Interviewer: How does a nanobody grip exposed beta strands, where greasy side chains lie among polar ones and backbone groups are open to hydrogen bonding? That is the problem posed by this fibronectin type-III domain of the human protein Target of Nesh-SH3.

The target sequence is: KPLQLVVGTLTPSSVFLSWGFLINPHHDWTLPSHCPNDRFYTIRYREKDKEKKWIFQICPATETIVENLKPNTVYEFGVKDNVEGGIWSKIFNHKTVVG

The starting nanobody is: QVQLVESGGGSVQAGGSLRLSCAASGRTFSLKSMAWFRQAPGKERENVAVIQLDIPYTYYAESVKGRFTISRDNAKNTVYLQMNSLKPEDTAVYYCAAVRRRLIIFDDPDLADYWGQGTQVTVSS

Computed backbone of the complex, before any changes:
Amino acid sequence: KPLQLVVGTLTPSSVFLSWGFLINPHHDWTLPSHCPNDRFYTIRYREKDKEKKWIFQICPATETIVENLKPNTVYEFGVKDNVEGGIWSKIFNHKTVVG
Amino acid sequence: QVQLVESGGGSVQAGGSLRLSCAASGRTFSLKSMAWFRQAPGKERENVAVIQLDIPYTYYAESVKGRFTISRDNAKNTVYLQMNSLKPEDTAVYYCAAVRRRLIIFDDPDLADYWGQGTQVTVSS
């Protein structure tokens, strides 16, 4: 099943990403953000509507910071479990803040 | 600042082996991944292999899977490319690249933060 991705603002050139199989808040405050044994995730991102190639990064955790972004710019983000047959999350659009 | 120096290139007959080395110096603790690229005359530079420096993950281009192995020696800040079963189409200048991000596929060489000068590999039939 696809992961759920959350994107948040950090600086004009960086964003925070977090993902997992979010559970009803009543059930568990600590979302499943722990690292399973030898589990990696692949994130992808690019500038929206510029016909840019995807940038792929591997992450050994369920959260990361993406840096070196242009300020005031809309980016597309996605994440998947880095296993064969892993399914990409829905694309999340996020605009970096003005510098 | 990071400097990358490749070595180990040369000429070999088809079926032979070569081992390339890429030594990194300077502020190497900021590096997250290193990669080998190659460029044949008249062709675009292409990614051959990527290694993550702080997690056990590697990536290979389909054209070299099973024949090439990327490895690292963190104590020496050095990455290696063991090239076995070489073919004439492997002839190219091989470049080492380093990145401050955990990149796994380099479709765009401009994503690399640092480059070496390259080392020639020639495979004769």

Designer: Every structure and effect here is computed rather than measured, from comparisons of predicted interfaces. Numbering is sequential along each chain.

In the starting model, the binder's CDR3 forms backbone hydrogen bonds with target F56 and I58, while CDR2 covers target F40, I58 and P60. Each candidate is compared with the template, the best design so far.

Interviewer: What does R102Y do in CDR3?

Designer: It is predicted to diminish binding sharply. Binder R102 hydrogen-bonds backbone to backbone with target I58 and rests against I58 and P60. Tyrosine has the same backbone groups, but a rigid ring may fit poorly where a long, flexible chain lay. That is an inference, since the candidate has no reliable pose.

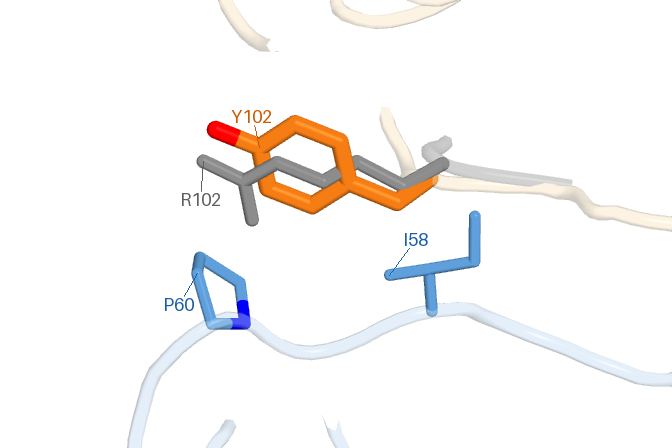
R102Y beside target I58 and P60, with the old side chain gray, the new one orange and target residues blue. Here and below, any dashes link polar atoms that lie close in one sampled model; some don't hold up in repeat predictions, and the text doesn't count them.

Interviewer: And L103F together with I104T, in the same loop?

Designer: That candidate is expected to be a much weaker binder. Binder L103 touches target Q57, while I104 nestles against target T42, F56 and I58 and bonds to the F56 backbone. The new complex is too uncertain to read. Threonine would put a hydroxyl into a largely nonpolar spot, a plausible cost, but the two substitutions cannot be separated.

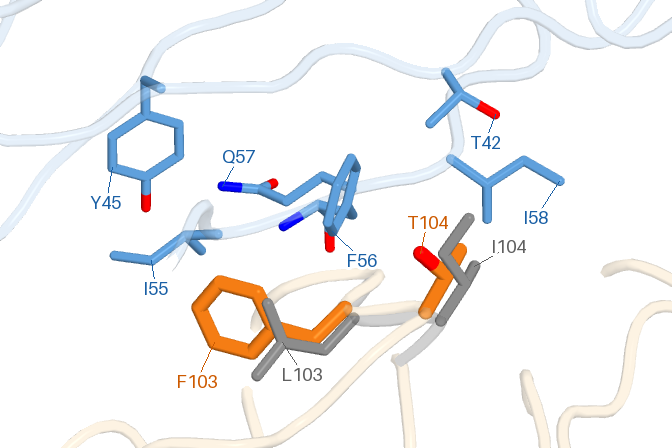
L103F and I104T with target T42, Y45, I55, F56, Q57 and I58.

Interviewer: What about shortening a CDR3 arginine with R101S?

Designer: It is predicted to be neutral. Binder R101 hydrogen-bonds to target Y45 and leans on Q57, whereas serine only grazes Q57. The arginine's contacts apparently bring little net benefit, perhaps because immobilizing a long, charged side chain has its own price.

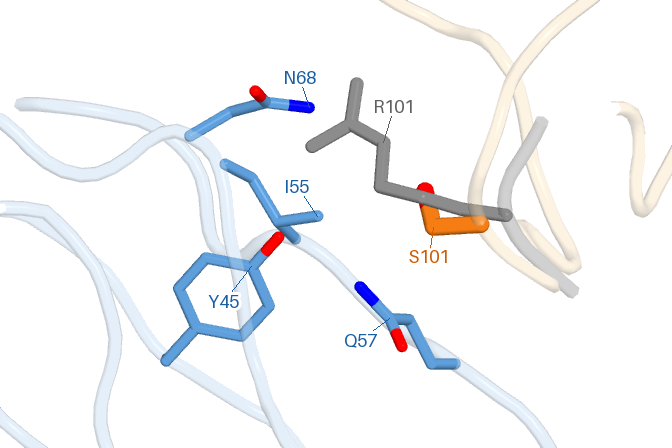
R101S with target Y45, I55, Q57 and N68.

Interviewer: How does R101N compare?

Designer: It is disfavored by the calculation, and the template stays. No dependable pose emerges. Losing the contacts with target Y45 and Q57 is an unlikely explanation, since serine largely gave them up without penalty. Asparagine's amide may suit the loop poorly, but the contacts do not settle it.

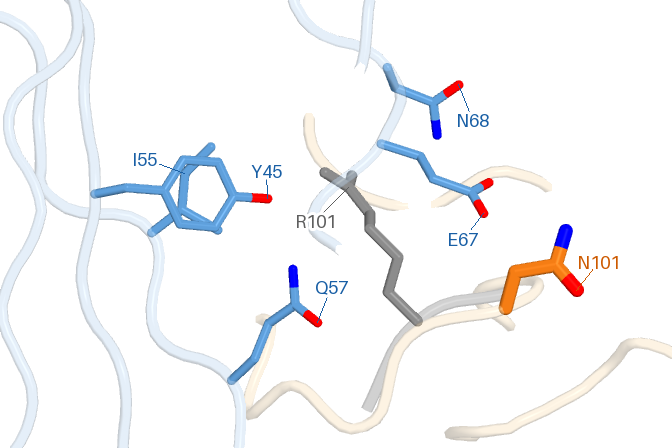
R101N laid onto the template's pose, with target Y45, I55, Q57, E67 and N68.

Interviewer: Further along CDR3, what comes of L111F?

Designer: The candidate is a poorer predicted binder. Binder L111 sits against target I55, a pairing of two aliphatic side chains. Phenylalanine is also hydrophobic, so its larger, flatter shape is the likelier problem, though the model cannot place this candidate with confidence.

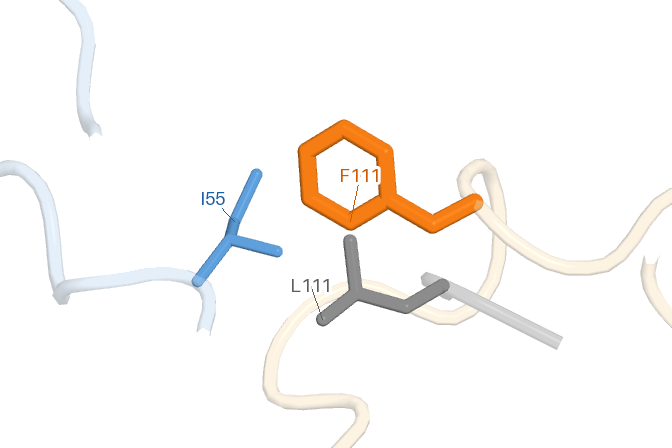
L111F next to target I55.

Interviewer: What happens with L103I?

Designer: This substitution is predicted to be beneficial, and the candidate becomes the template. Both residues lie against target Q57, so the contacts do not explain the gain. Isoleucine branches close to the backbone and tends to favor extended conformations, which might help a segment that pairs with a target strand.

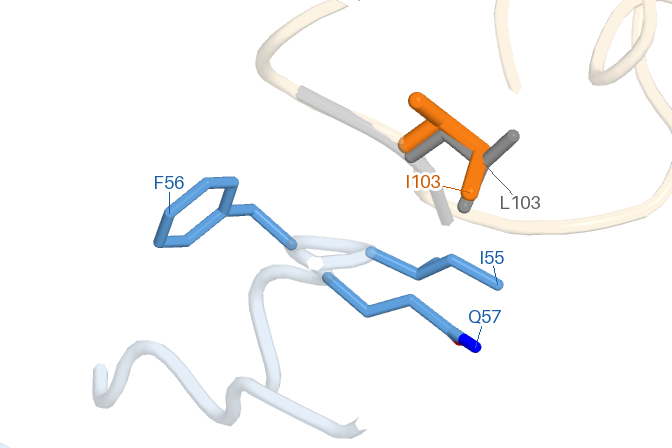
L103I with target I55, F56 and Q57.

Interviewer: Over in the binder's CDR2, what about I55L with P56S?

Designer: Together they are predicted to diminish binding. Binder I55 spans target F40, I58 and P60, and binder P56 also meets F40. Leucine keeps I58 and P60 but loses F40, which serine hardly reaches.

The rest of the interface shifts too. Binder I103, F106 and D108 pick up target I55, F56 and K53, respectively, while binder Q52 leaves target I58 and binder R101 leaves target Y45 and Q57. Uncovering the F40 ring may be the main cost, but neither substitution can be singled out.

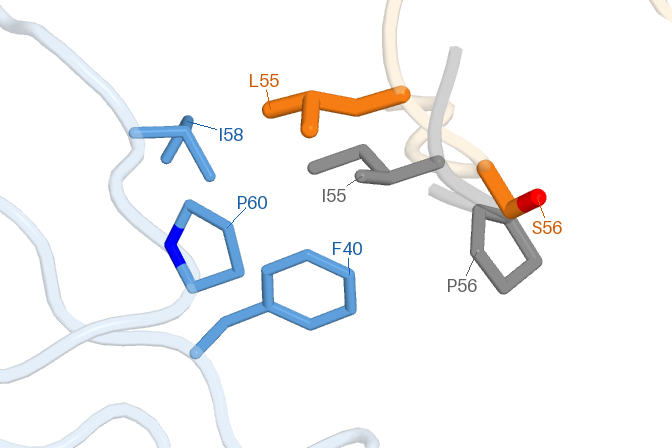
The binder's I55L and P56S with target F40, I58 and P60.

Interviewer: Back in CDR3, how does I103Q fare?

Designer: It is expected to be a weaker binder than the isoleucine template. Binder I103 lies against target Q57, and although two glutamines could in principle hydrogen-bond, no trustworthy pose appears. The position seems to prefer a nonpolar surface, which can rest on the carbon portion of Q57.

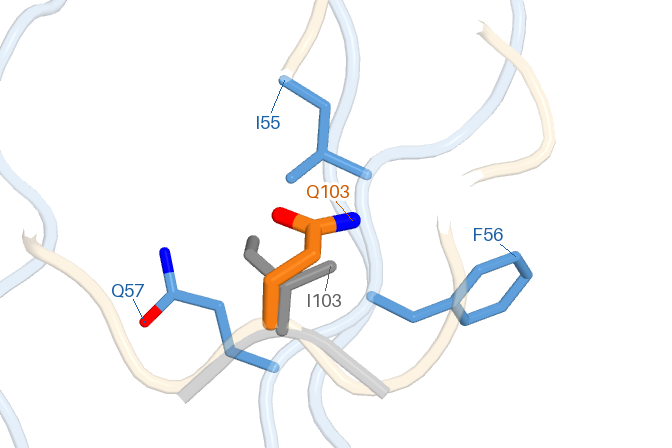
I103Q with target I55, F56 and Q57.

Interviewer: What about two aromatic substitutions there, I103F and I105Y?

Designer: The pair is predicted to boost binding, and both pass into the new template. Binder F103 keeps target Q57 and also reaches target I55, while Y105 lies against target F56, as I105 did. Binder R101 loses target Y45 and Q57, and binder D107 loses its backbone hydrogen bond with target K53.

Broader rings may cover the strand well enough to outweigh those losses, though neither earns the credit alone. Since F103 is acceptable here, I104T becomes the likelier culprit in the earlier pair.

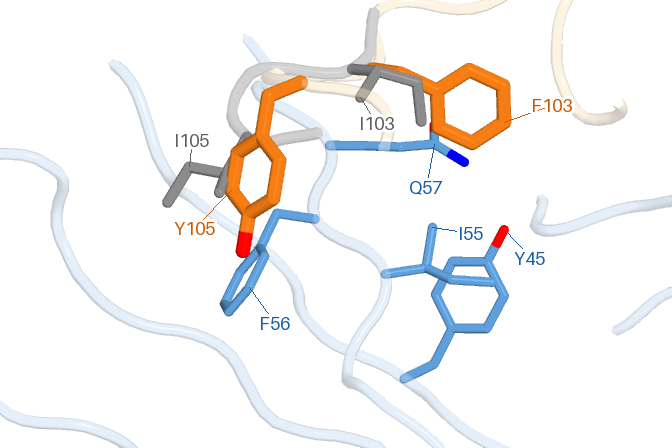
I103F and I105Y with target Y45, I55, F56 and Q57.

Interviewer: What follows from R102K with D107N, both in CDR3?

Designer: They are strongly disfavored by the calculation. In the template, binder R102 lies along target I58 and P60, and binder D107 touches target K53. The candidate has no credible pose. Lysine keeps the positive charge but lacks arginine's flat guanidinium group, and asparagine removes a negative charge near K53. Either could matter.

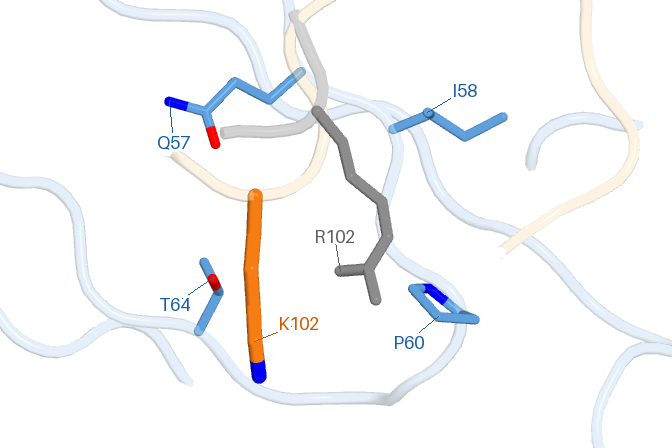
R102K laid onto the template's pose, with target Q57, I58, P60 and T64.

Interviewer: And I55N on its own, in the binder's CDR2?

Designer: It makes a far poorer predicted binder. The isoleucine covers the hydrophobic cluster of target F40, I58 and P60, and with asparagine the placement becomes unreliable. An amide buried there would probably give up water without finding new hydrogen bonds. Given the earlier leucine candidate, shape may count as well as greasiness.

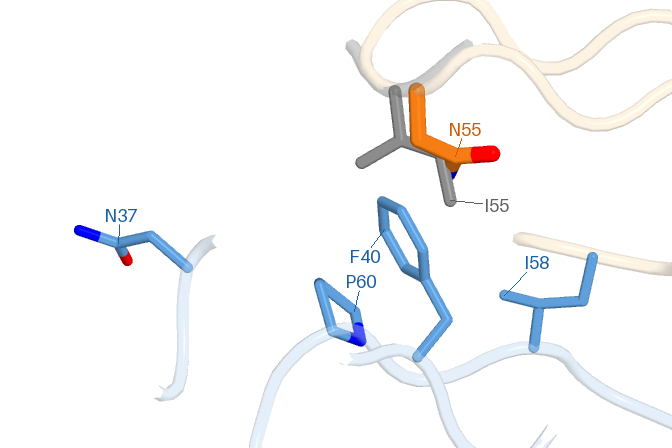
The binder's I55N with target N37, F40, I58 and P60.

Interviewer: What if R102Y is combined with Y105L?

Designer: The combination is predicted to be highly deleterious. It alters the binder residues lying on target I58 and P60 and on target F56, and leaves no convincing pose. R102Y alone was already very costly in the starting design, so this says little about leucine at 105.

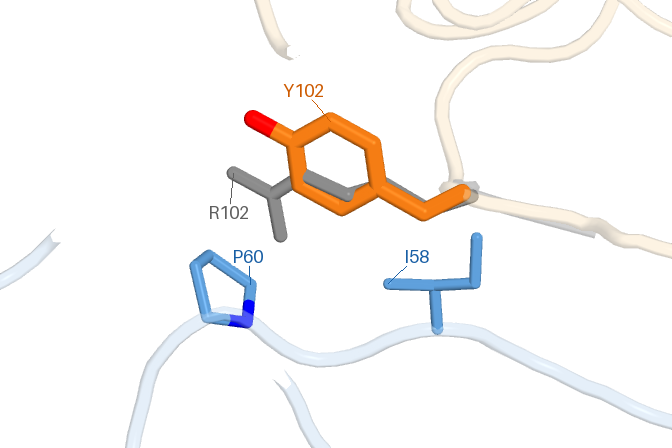
R102Y beside target I58 and P60.

Interviewer: How about R102M?

Designer: Expect a much weaker binder, according to the prediction. Methionine is flexible and could in principle mimic the carbon chain of binder R102 against target I58 and P60, yet the model finds no settled arrangement. A slim hydrophobic chain does not seem to be enough.

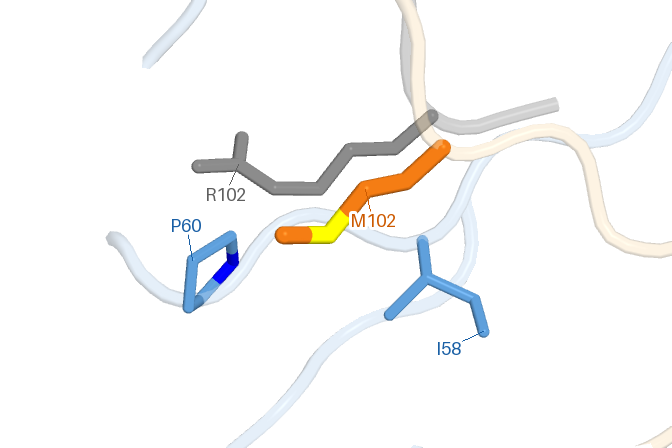
R102M beside target I58 and P60.

Interviewer: What does L111F do in the template that carries F103 and Y105?

Designer: Here it is predicted to diminish binding greatly, and again the pose is uncertain. Binder L111 now shares target I55 with binder F103, so another ring might crowd that spot. Leucine is preferred in both backgrounds.

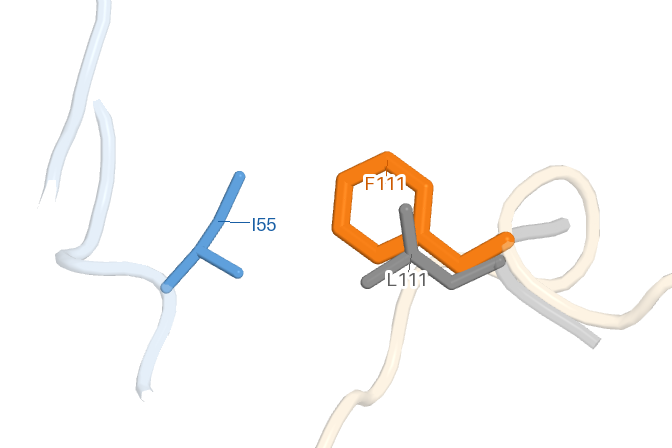
L111F next to target I55.

Interviewer: And R102Q?

Designer: The calculation heavily disfavors it. Glutamine offers hydrogen-bonding groups but is shorter and uncharged, and it yields no reliable pose over target I58 and P60. Every replacement tried at binder position 102 fares badly, which suggests that arginine's combination of length, charge and flat tip matters. The contacts alone do not show why.

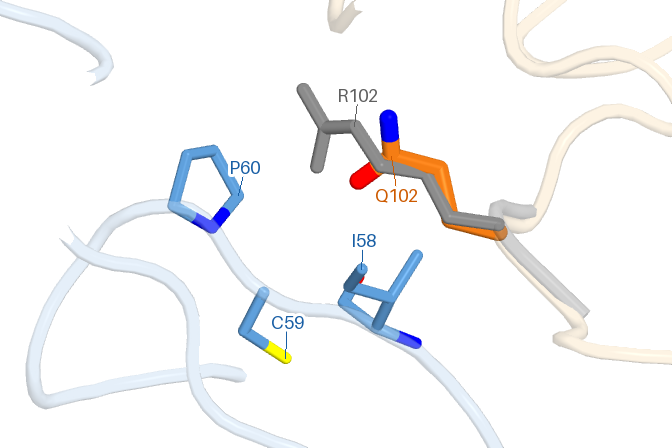
R102Q laid onto the template's pose, with target I58, C59 and P60.

Interviewer: What is the effect of R101A?

Designer: It is expected to be a much stronger binder, and it becomes the template. By this stage binder R101 forms a salt bridge with target E67, whereas alanine merely brushes target Q57, so the contacts offer no direct explanation.

Exposed salt bridges often contribute little, and a small residue may let the neighboring segment settle against the strand. That would fit serine being tolerated and the bulkier asparagine being disfavored, although both were tried in the starting background.

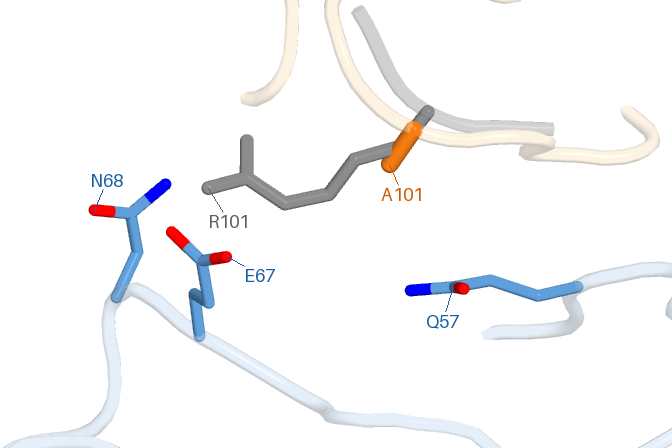
R101A with target Q57, E67 and N68.

Interviewer: Which design comes out best overall?

Designer: That one, which carries R101A, L103F and I105Y relative to the start. It is a far better predicted binder than the starting nanobody, and its interface is modelled with confidence.

Its sequence is: QVQLVESGGGSVQAGGSLRLSCAASGRTFSLKSMAWFRQAPGKERENVAVIQLDIPYTYYAESVKGRFTISRDNAKNTVYLQMNSLKPEDTAVYYCAAVRARFIYFDDPDLADYWGQGTQVTVSS

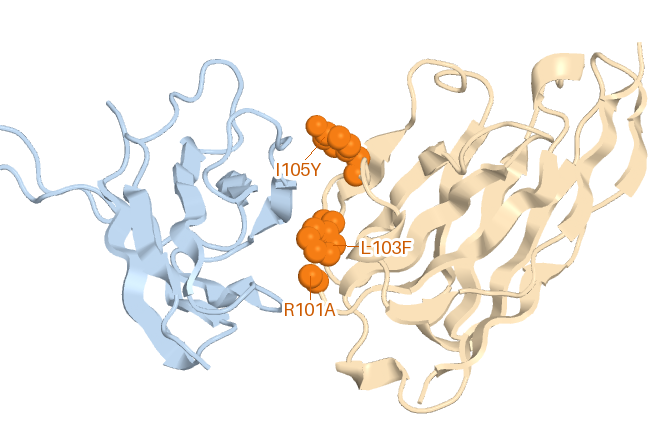
The final complex, with the target pale blue, the binder pale orange and side chains that differ from the start as orange spheres.

Interviewer: So what does this target want from a binder?

Designer: The predictions favor a CDR3 that pairs with the backbone of target F56 and I58, through binder I104 and R102, with nonpolar side chains covering the strand. They favor arginine specifically at binder 102 and a hydrophobic residue at 103, with F103 and Y105 supported as a pair over target I55, F56 and Q57. Isoleucine is best kept at 104, though it was never changed alone. Binder L111 suits target I55, and in CDR2, binder I55 and P56 suit the patch around target F40.

At binder 101, the predictions favor little alanine, even at the expense of a salt bridge. They argue against replacing R102, adding a phenylalanine ring at 111, or putting amides at binder positions 55, 101 and 103.